Antibody Mutations at the Surface of an Smr Domain

The starting design is an antibody Fv that sits across the strands and an adjoining loop of an Smr domain protein from Bacillota. All structures and binding outcomes here are computed, not measured.

Target: MNRKGGMTMIRYVTAQQVEIDIHEMKREQAKKYLERFLSSANGNVREVTVIHGFSGGTVLRDMVQKGLKHHRIKAKLRSFNPGITILELN

Starting design: VH: QVQLVQSGAEVKKPGASVKVSCKASGYTLKYATINWMRQAPGQGLEWMGWIALDSGLTTYADKFQGRVTFTLDTSISTAYMELSRLRSDDTAVYYCARGAPGRLLAVLHYWGQGTLVTVSS VL: DVVMTQSPLSLPVTLGQPASISCRSSQSFDEDDDYTNLHWYLQKPGQSPQLLIYLVSRRASGVPDRFSGSGSGTDFTLKISRVEAEDVGVYYCMQVQNDRATFGQGTKLEIK

Predicted complex (target, then binder):
């Protein structure tokens, strides 16, 4: 896995649970990346954990929580960890 | 599957410190948190704060700010809670807790067995 | 700090009868959130707390369907449709807002 230049990491925790790390990406790049993933994701994927960060600003967090829209998203859930958002999928 | 095993009971004098350990076994997500609670005899549960496993970021309840410290030793999958300047009203059972395996919801699914700390003069 | 107020604090119930526990938050949950971080725990005598209900109405694994949760805004309710002997213990609601949690005072359920 390579993190140079804001490259993302996708990790399948299980067949139904995926982690996607966008915390070093620009907002529009990250939004398009997430939309593409959601459009192509296997129907078995039920939960996506988006790692967007917190201490370096809230631009990505706000995009994920308020700006991101997609028909696969059933709900956006909160964690204790402020650097992540959970997407529950249909 | 997931277990949280805490250190044994402790008896302390007022003014001392106590450090309670919480060892996690089983699968743990990188971005999970360990939360700490306490329960004085005959009293309700009281949230003390959490520590994030990925960063060591901590949040403490206002009541304990300045007296409590959470730390991690990731090499042995163990979280610690240290409470300083103990008073008799710090006598309580102390719990650690975390979320379900593979889930990062703000929910306390697995609880340690509790550690009784007695503060007596 | 958000204060969670439970009522009643003591709840004697006849076996087989329903029970209802109220939990009120001093701070309303954000309307823009899809789900509310309001959870219920049971502490049976001599045991650590266990999760019953999360996100207001979702039952934890293994929790019987006689337990149900509901509510919104500041007012939340846990119901037991028919109390069984194993339901004895102290029930706590817990809220999470702004990455911080608060428990209610607890409701001690007893068989009378």
């Amino acid at each position: 896995m390579n993190r140079k230049g804001g490259m993302t990491m996708i990790r399948y925790v299980t067949a139904q649970q995926v982690e996607i790390d966008i915390h070093e990406m620009k907002r529009e790049q990250a939004k398009k990346y997430l939309e593409r993933f959601l459009s192509s994701a296997n129907g078995n994927v039920r939960e996506v954990t988006v790692i967007h960060g917190f201490s370096g600003g809230t631009v990505l967090r706000d995009m994920v929580q308020k700006g991101l829209k997609h028909h696969r998203i059933k709900a956006k859930l909160r964690s204790f960890n402020p650097g992540i958002t959970i997407l529950e999928l249909n | 599957q997931v277990q949280l095993v805490q250190s044994g009971a402790e008896v302390k004098k007022p003014g001392a410190s106590v450090k309670v350990s919480c060892k996690a076994s089983g699968y743990t997500l990188k971005y999970a948190t360990i939360n700490w609670m306490r329960q004085a005899p005959g009293q309700g549960l009281e949230w003390m704060g959490w520590i994030a496993l990925d960063s060591g970021l901590t949040t403490y309840a206002d009541k304990f700010q300045g007296r409590v410290t959470f730390t991690l030793d990731t090499s042995i999958s163990t979280a610690y809670m240290e409470l300083s300047r103990l008073r008799s009203d710090d006598t309580a059972v102390y719990y650690c807790a975390r979320g379900a395996p593979g889930r990062l919801l703000a929910v306390l699914h697995y609880w340690g067995q509790g550690t009784l700390v007695t503060v007596s003069s | 700090d958000v204060v969670m107020t439970q009522s009643p604090l003591s709840l004697p119930v006849t076996l087989g009868q329903p029970a209802s526990i109220s939990c009120r938050s001093s701070q309303s949950f954000d309307e823009d959130d899809d789900y509310t971080n309001l959870h219920w725990y049971l502490q049976k005598p001599g045991q650590s707390p266990q999760l019953l209900i999360y996100l207001v109405s979702r039952r934890a694994s293994g929790v019987p369907d006689r337990f149900s949760g509901s509510g919104s805004g500041t007012d939340f309710t846990l119901k037991i449709s028919r109390v069984e002997a194993e339901d004895v213990g102290v029930y706590y609601c817990m809220q999470v807002q702004n990455d911080r949690a608060t428990f209610g005072q607890g409701t001690k359920l007893e068989i009378k």

Antibody residues are marked HC (heavy chain) or LC (light chain) and numbered sequentially along each chain. Unmarked residues belong to the target.

In the target's loop, Phe80 is surrounded by side chains including HC Thr33, HC Trp50, HC Leu108 and LC Val96. The third HC binding loop reaches Leu77 and Ile86 on the strands. Each mutant is built on and compared with the current lead, initially this design.

Problem: HC Arg103 forms a salt bridge with Glu47. Evaluate HC Arg103Leu: is the predicted binder better, worse or equivalent?

Solution: Far better, and it becomes the current lead. The leucine still touches Glu47 and adds Leu77 and Glu88, while HC Ala106 also reaches Leu77. Covering this hydrophobic residue is probably worth more than the salt bridge.

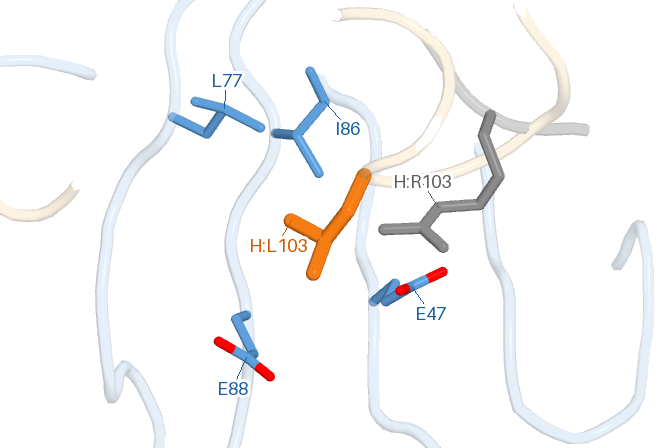
HC Arg103Leu, with the old binder overlaid on the new pose, shows the old side chain in gray, the new in orange, and target Glu47, Leu77, Ile86 and Glu88 in blue. These views use one predicted model apiece and draw its polar contacts as dashes; the text counts only contacts that most of the models share.

Problem: LC Arg58 pairs with Glu88 near the like-charged Lys74, and LC Ala101 touches Phe80. Could you say whether LC Arg58Val + LC Ala101Thr is favourable for binding?

Solution: No, it is predicted to be highly unfavourable. The valine makes no stable contact and the threonine only grazes Phe80, although LC Asp99 gains Pre-existing loop neighbour Pro82 as a contact. Either mutation, or both, could be responsible.

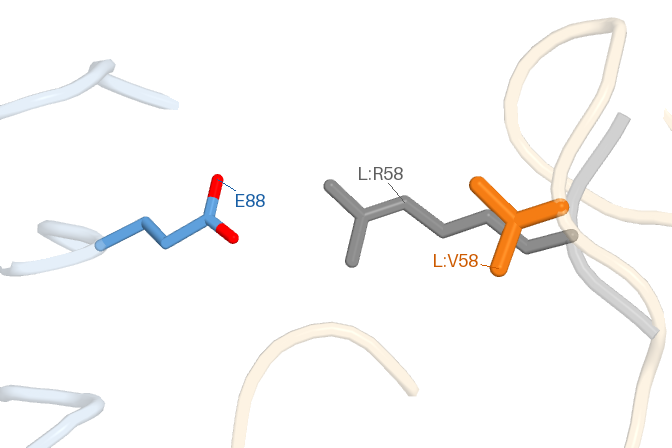
LC Arg58Val is shown with Glu88.

Problem: LC Val96 rests against Phe80. Say whether LC Val96Leu hurts or helps binding.

Solution: It helps predicted binding and joins the current lead. Leucine touches both Ser79 and Phe80. LC Asp99 gains contact with Pro82, while LC Ala101 loses Phe80. One extra carbon seems to fill the space beside the loop better.

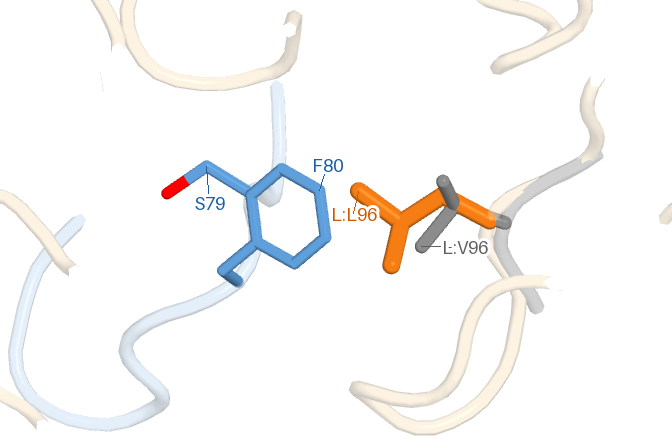
LC Val96Leu is shown with Ser79 and Phe80.

Problem: HC Val107 grazes Phe80, and LC Arg58 pairs with Glu88. Is it true that HC Val107Ala + LC Arg58Lys would leave binding unaffected?

Solution: No, predicted binding drops. Neither new residue holds a target contact, though HC Leu105 gains Ser79 and LC Tyr35 gains Glu88. The smaller alanine may support its loop less well, but its effect cannot be separated from that of the lost salt bridge.

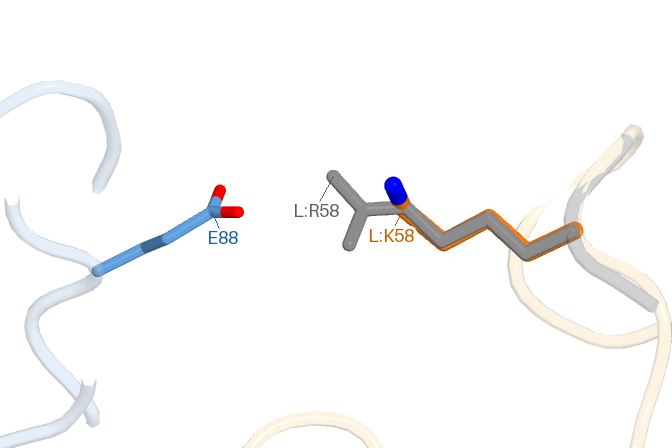
LC Arg58Lys is shown with Glu88.

Problem: HC Trp50 lies against Phe80 and Pro82. Evaluate HC Trp50Glu: better, worse or equivalent?

Solution: A far worse binder is predicted. Glutamate keeps Phe80, which LC Ala101 also regains, but loses Pro82. Replacing a broad ring with a charge probably suits these nonpolar residues poorly.

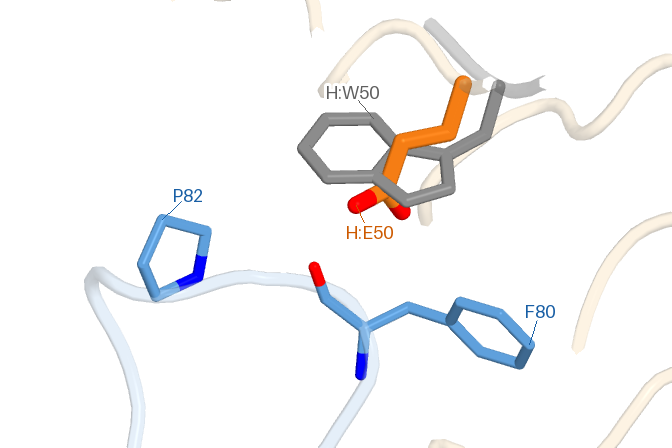
HC Trp50Glu is shown with Phe80 and Pro82.

Problem: HC Ala106 touches Leu77 and Ser79. Is HC Ala106Phe a favourable change?

Solution: No, the prediction is strongly unfavourable. The ring adds Phe80 and Ile86, while LC Leu96 loses Ser79. The added contacts may reflect crowding in a tight space.

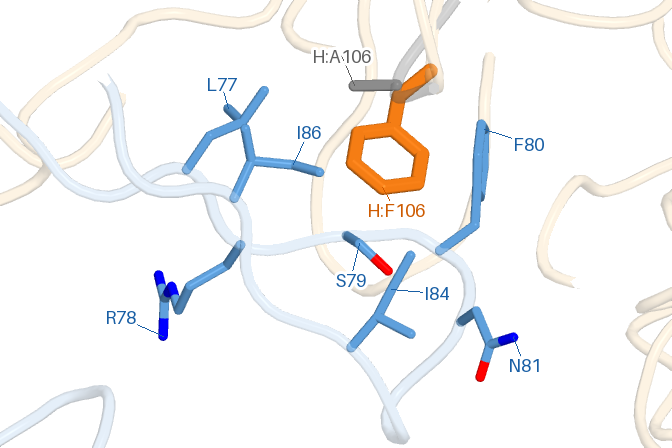
HC Ala106Phe is shown with Leu77, Ser79, Phe80 and Ile86.

Problem: HC Leu108 contacts Phe80. Does HC Leu108Met hurt or help?

Solution: Neither, by prediction, so the current lead stands. Methionine also contacts Phe80, and a similarly sized hydrophobic chain apparently serves equally well.

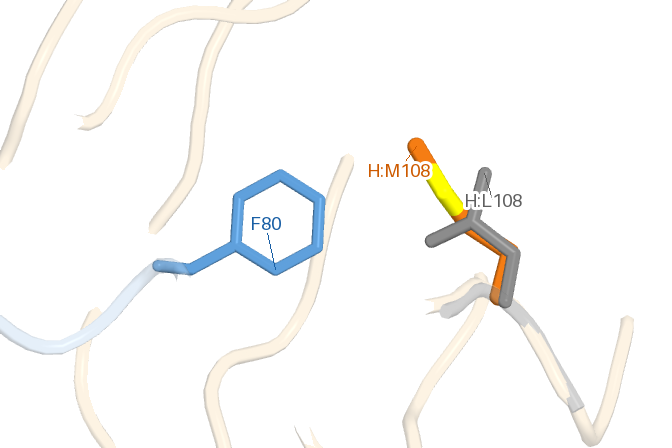
HC Leu108Met is shown with Phe80.

Problem: HC Leu29 brushes Glu19, and LC Asp99 touches Pro82. Would HC Leu29Ser + LC Asp99Phe leave binding unaffected?

Solution: No, predicted binding rises, and both mutations enter the current lead. Serine hydrogen-bonds to Glu19, and phenylalanine covers Phe80, Asn81 and Pro82. HC Tyr27 also picks up Val13, and LC Ala101 regains Phe80. Both substitutions look chemically apt, so neither can take sole credit.

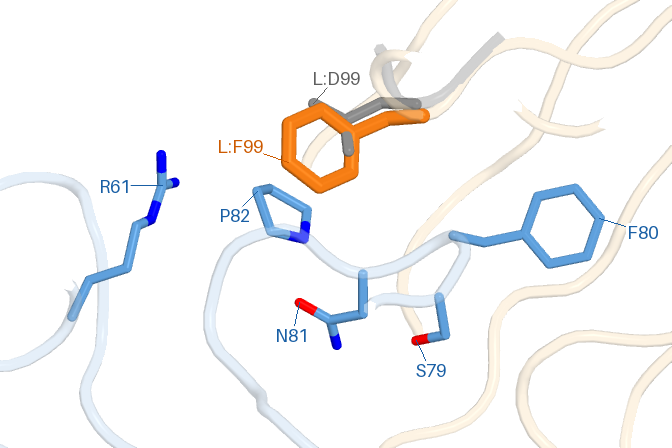
LC Asp99Phe is shown with Phe80, Asn81 and Pro82.

Problem: LC Met94 scarcely reaches Phe80. Evaluate LC Met94Thr: better, worse or equivalent?

Solution: Predicted binding is equivalent, and methionine stays. Threonine has no lasting target contact, suggesting that the original one contributes little.

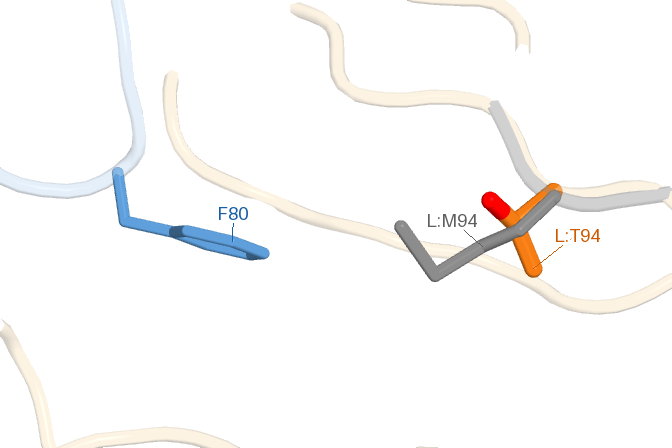
LC Met94Thr is shown with Phe80.

Problem: HC Asp54 hydrogen-bonds to Asn81. Could you say whether HC Asp54Asn is favourable?

Solution: It is predicted to be neutral and is not kept. Asparagine preserves the hydrogen bond, so the charge appears dispensable.

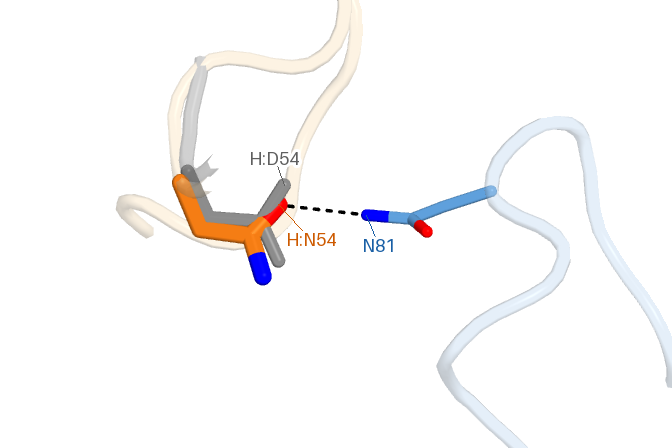
HC Asp54Asn is shown with Asn81.

Problem: LC Asn37 hydrogen-bonds to the Arg78 backbone. Say whether LC Asn37Trp hurts or helps.

Solution: It hurts predicted binding greatly. Tryptophan lies against Leu77, Arg78 and Ser79 but gives up the hydrogen bond. The HC Leu103 backbone gains a bond to Glu47, yet other contacts with Leu77, Phe80 and Ile84 disappear. The bulky ring probably unsettles the wider fit.

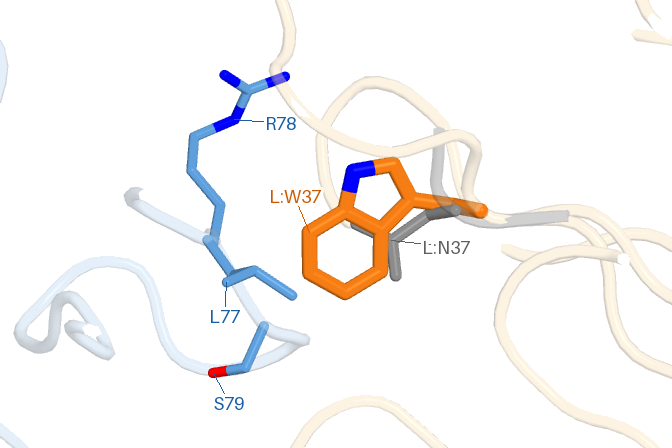
LC Asn37Trp is shown with Leu77, Arg78 and Ser79.

Problem: HC Gly102 skims Gln17, Glu47, Thr49 and Ile86, while LC Met94 grazes Phe80. Is it true that HC Gly102Asn + LC Met94Ile would leave binding unaffected?

Solution: No, predicted binding drops sharply. Asparagine touches Gln17 and Glu47 and hydrogen-bonds to Thr49, while isoleucine holds no contact. HC Pro101 loses its backbone bond to Gln17 as HC Leu103 gains one to Glu47. Replacing glycine may distort the loop, although isoleucine could also do harm where threonine does not.

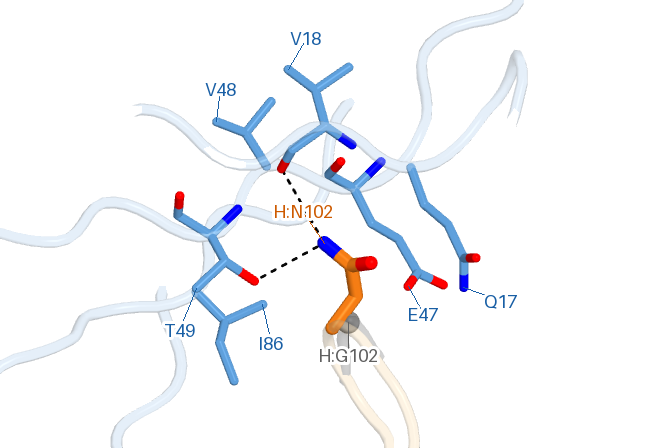
HC Gly102Asn is shown with Gln17, Glu47, Thr49 and Ile86.

Problem: HC Thr33 contacts Phe80 and Asn81, and LC Leu55 contacts Leu77. Evaluate HC Thr33Ala + LC Leu55Gln: better, worse or equivalent?

Solution: A worse binder is predicted. Alanine only brushes Phe80, glutamine hardly reaches Leu77, and LC Ala101 loses Phe80. Looser packing at either hydrophobic site could explain the decline.

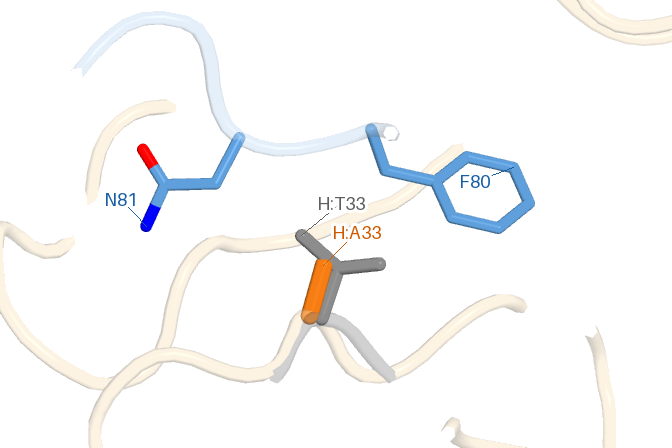
HC Thr33Ala is shown with Phe80 and Asn81.

Problem: LC Leu96 sits against Ser79 and Phe80. Is LC Leu96Trp favourable for binding?

Solution: No, it is predicted to be unfavourable. Tryptophan adds Arg78, but HC Asn35 and HC Leu108 lose Phe80, and LC Asn37 loses its bond to Arg78. The site seems to fit leucine, with too little room for tryptophan.

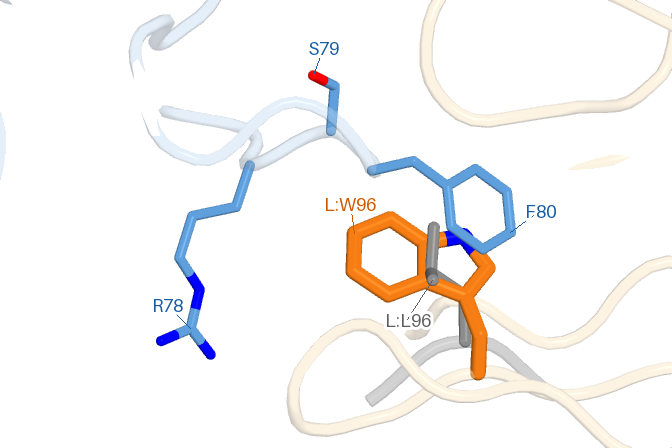
LC Leu96Trp is shown with Arg78, Ser79 and Phe80.

Problem: HC Ala106 touches Leu77 and Ser79. Does HC Ala106Gln hurt or help?

Solution: It hurts predicted binding. Glutamine keeps both contacts and HC Leu103 gains a backbone bond to Glu47, but HC Tyr31 loses Ile84. Since phenylalanine also fares poorly here, size is the likely problem.

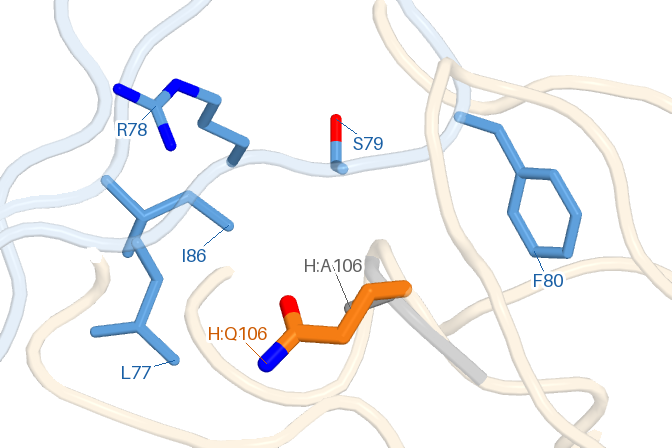
HC Ala106Gln is shown with Leu77 and Ser79.

Problem: HC Leu57 touches Phe54 and Pro82, and LC Arg58 pairs with Glu88 near Lys74. Would HC Leu57Gly + LC Arg58Lys leave binding unaffected?

Solution: Yes, predicted binding is essentially unaffected, and the current lead stands. Glycine loses both contacts and lysine only grazes Glu88, while HC Leu103 trades packing against Glu47 for a backbone bond. The contacts do not readily explain this tolerance, but the salt bridge appears not to be essential.

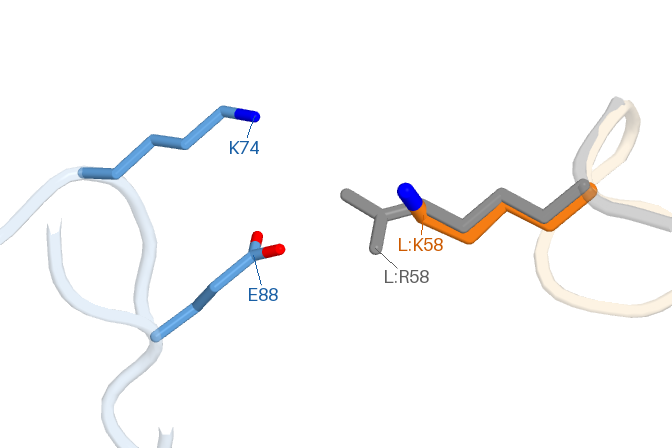
LC Arg58Lys is shown with Lys74 and Glu88.

Problem: LC Asp34 touches Ala75 and hydrogen-bonds to the Lys76 backbone. Evaluate LC Asp34Gln: better, worse or equivalent?

Solution: Predicted binding is equivalent, and aspartate stays. Glutamine makes the same contacts, which apparently need no negative charge.

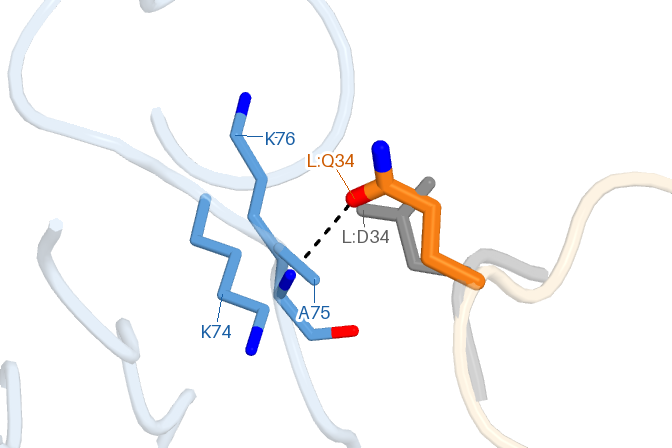
LC Asp34Gln is shown with Lys74, Ala75 and Lys76.

The highest-ranked design carries HC Leu29Ser + HC Arg103Leu + LC Val96Leu + LC Asp99Phe. It is predicted to bind far better than the start, with a confidently modelled interface.

Final design: VH: QVQLVQSGAEVKKPGASVKVSCKASGYTSKYATINWMRQAPGQGLEWMGWIALDSGLTTYADKFQGRVTFTLDTSISTAYMELSRLRSDDTAVYYCARGAPGLLLAVLHYWGQGTLVTVSS VL: DVVMTQSPLSLPVTLGQPASISCRSSQSFDEDDDYTNLHWYLQKPGQSPQLLIYLVSRRASGVPDRFSGSGSGTDFTLKISRVEAEDVGVYYCMQLQNFRATFGQGTKLEIK

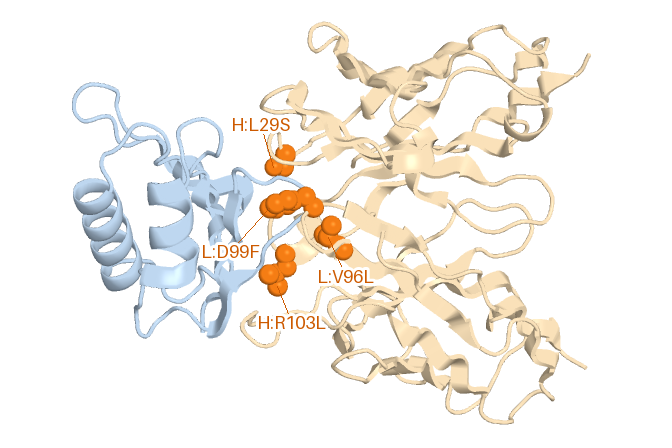
The final complex shows the target in pale blue and the binder in pale orange, with side chains that differ from the start as orange spheres.

The predictions favour well-fitted hydrophobic cover at two sites. Around Phe80 and Pro82, that means an aromatic HC Trp50, a medium-sized LC Leu96, and leucine or methionine at HC 108. Beside Leu77, they prefer leucine to arginine at HC 103 and a small HC Ala106. Paired mutations support LC Phe99, HC Ser29, HC Thr33, LC Leu55 and HC Gly102, without isolating any of them.

Hydrogen bonds from HC 54 and LC 34 appear to work with or without a charge, and the small, polar LC Asn37 suits the Arg78 backbone. The predictions argue against replacing HC Trp50 with an acid, and against bulky side chains at HC 106, LC 37 or LC 96, even when they touch more of the target.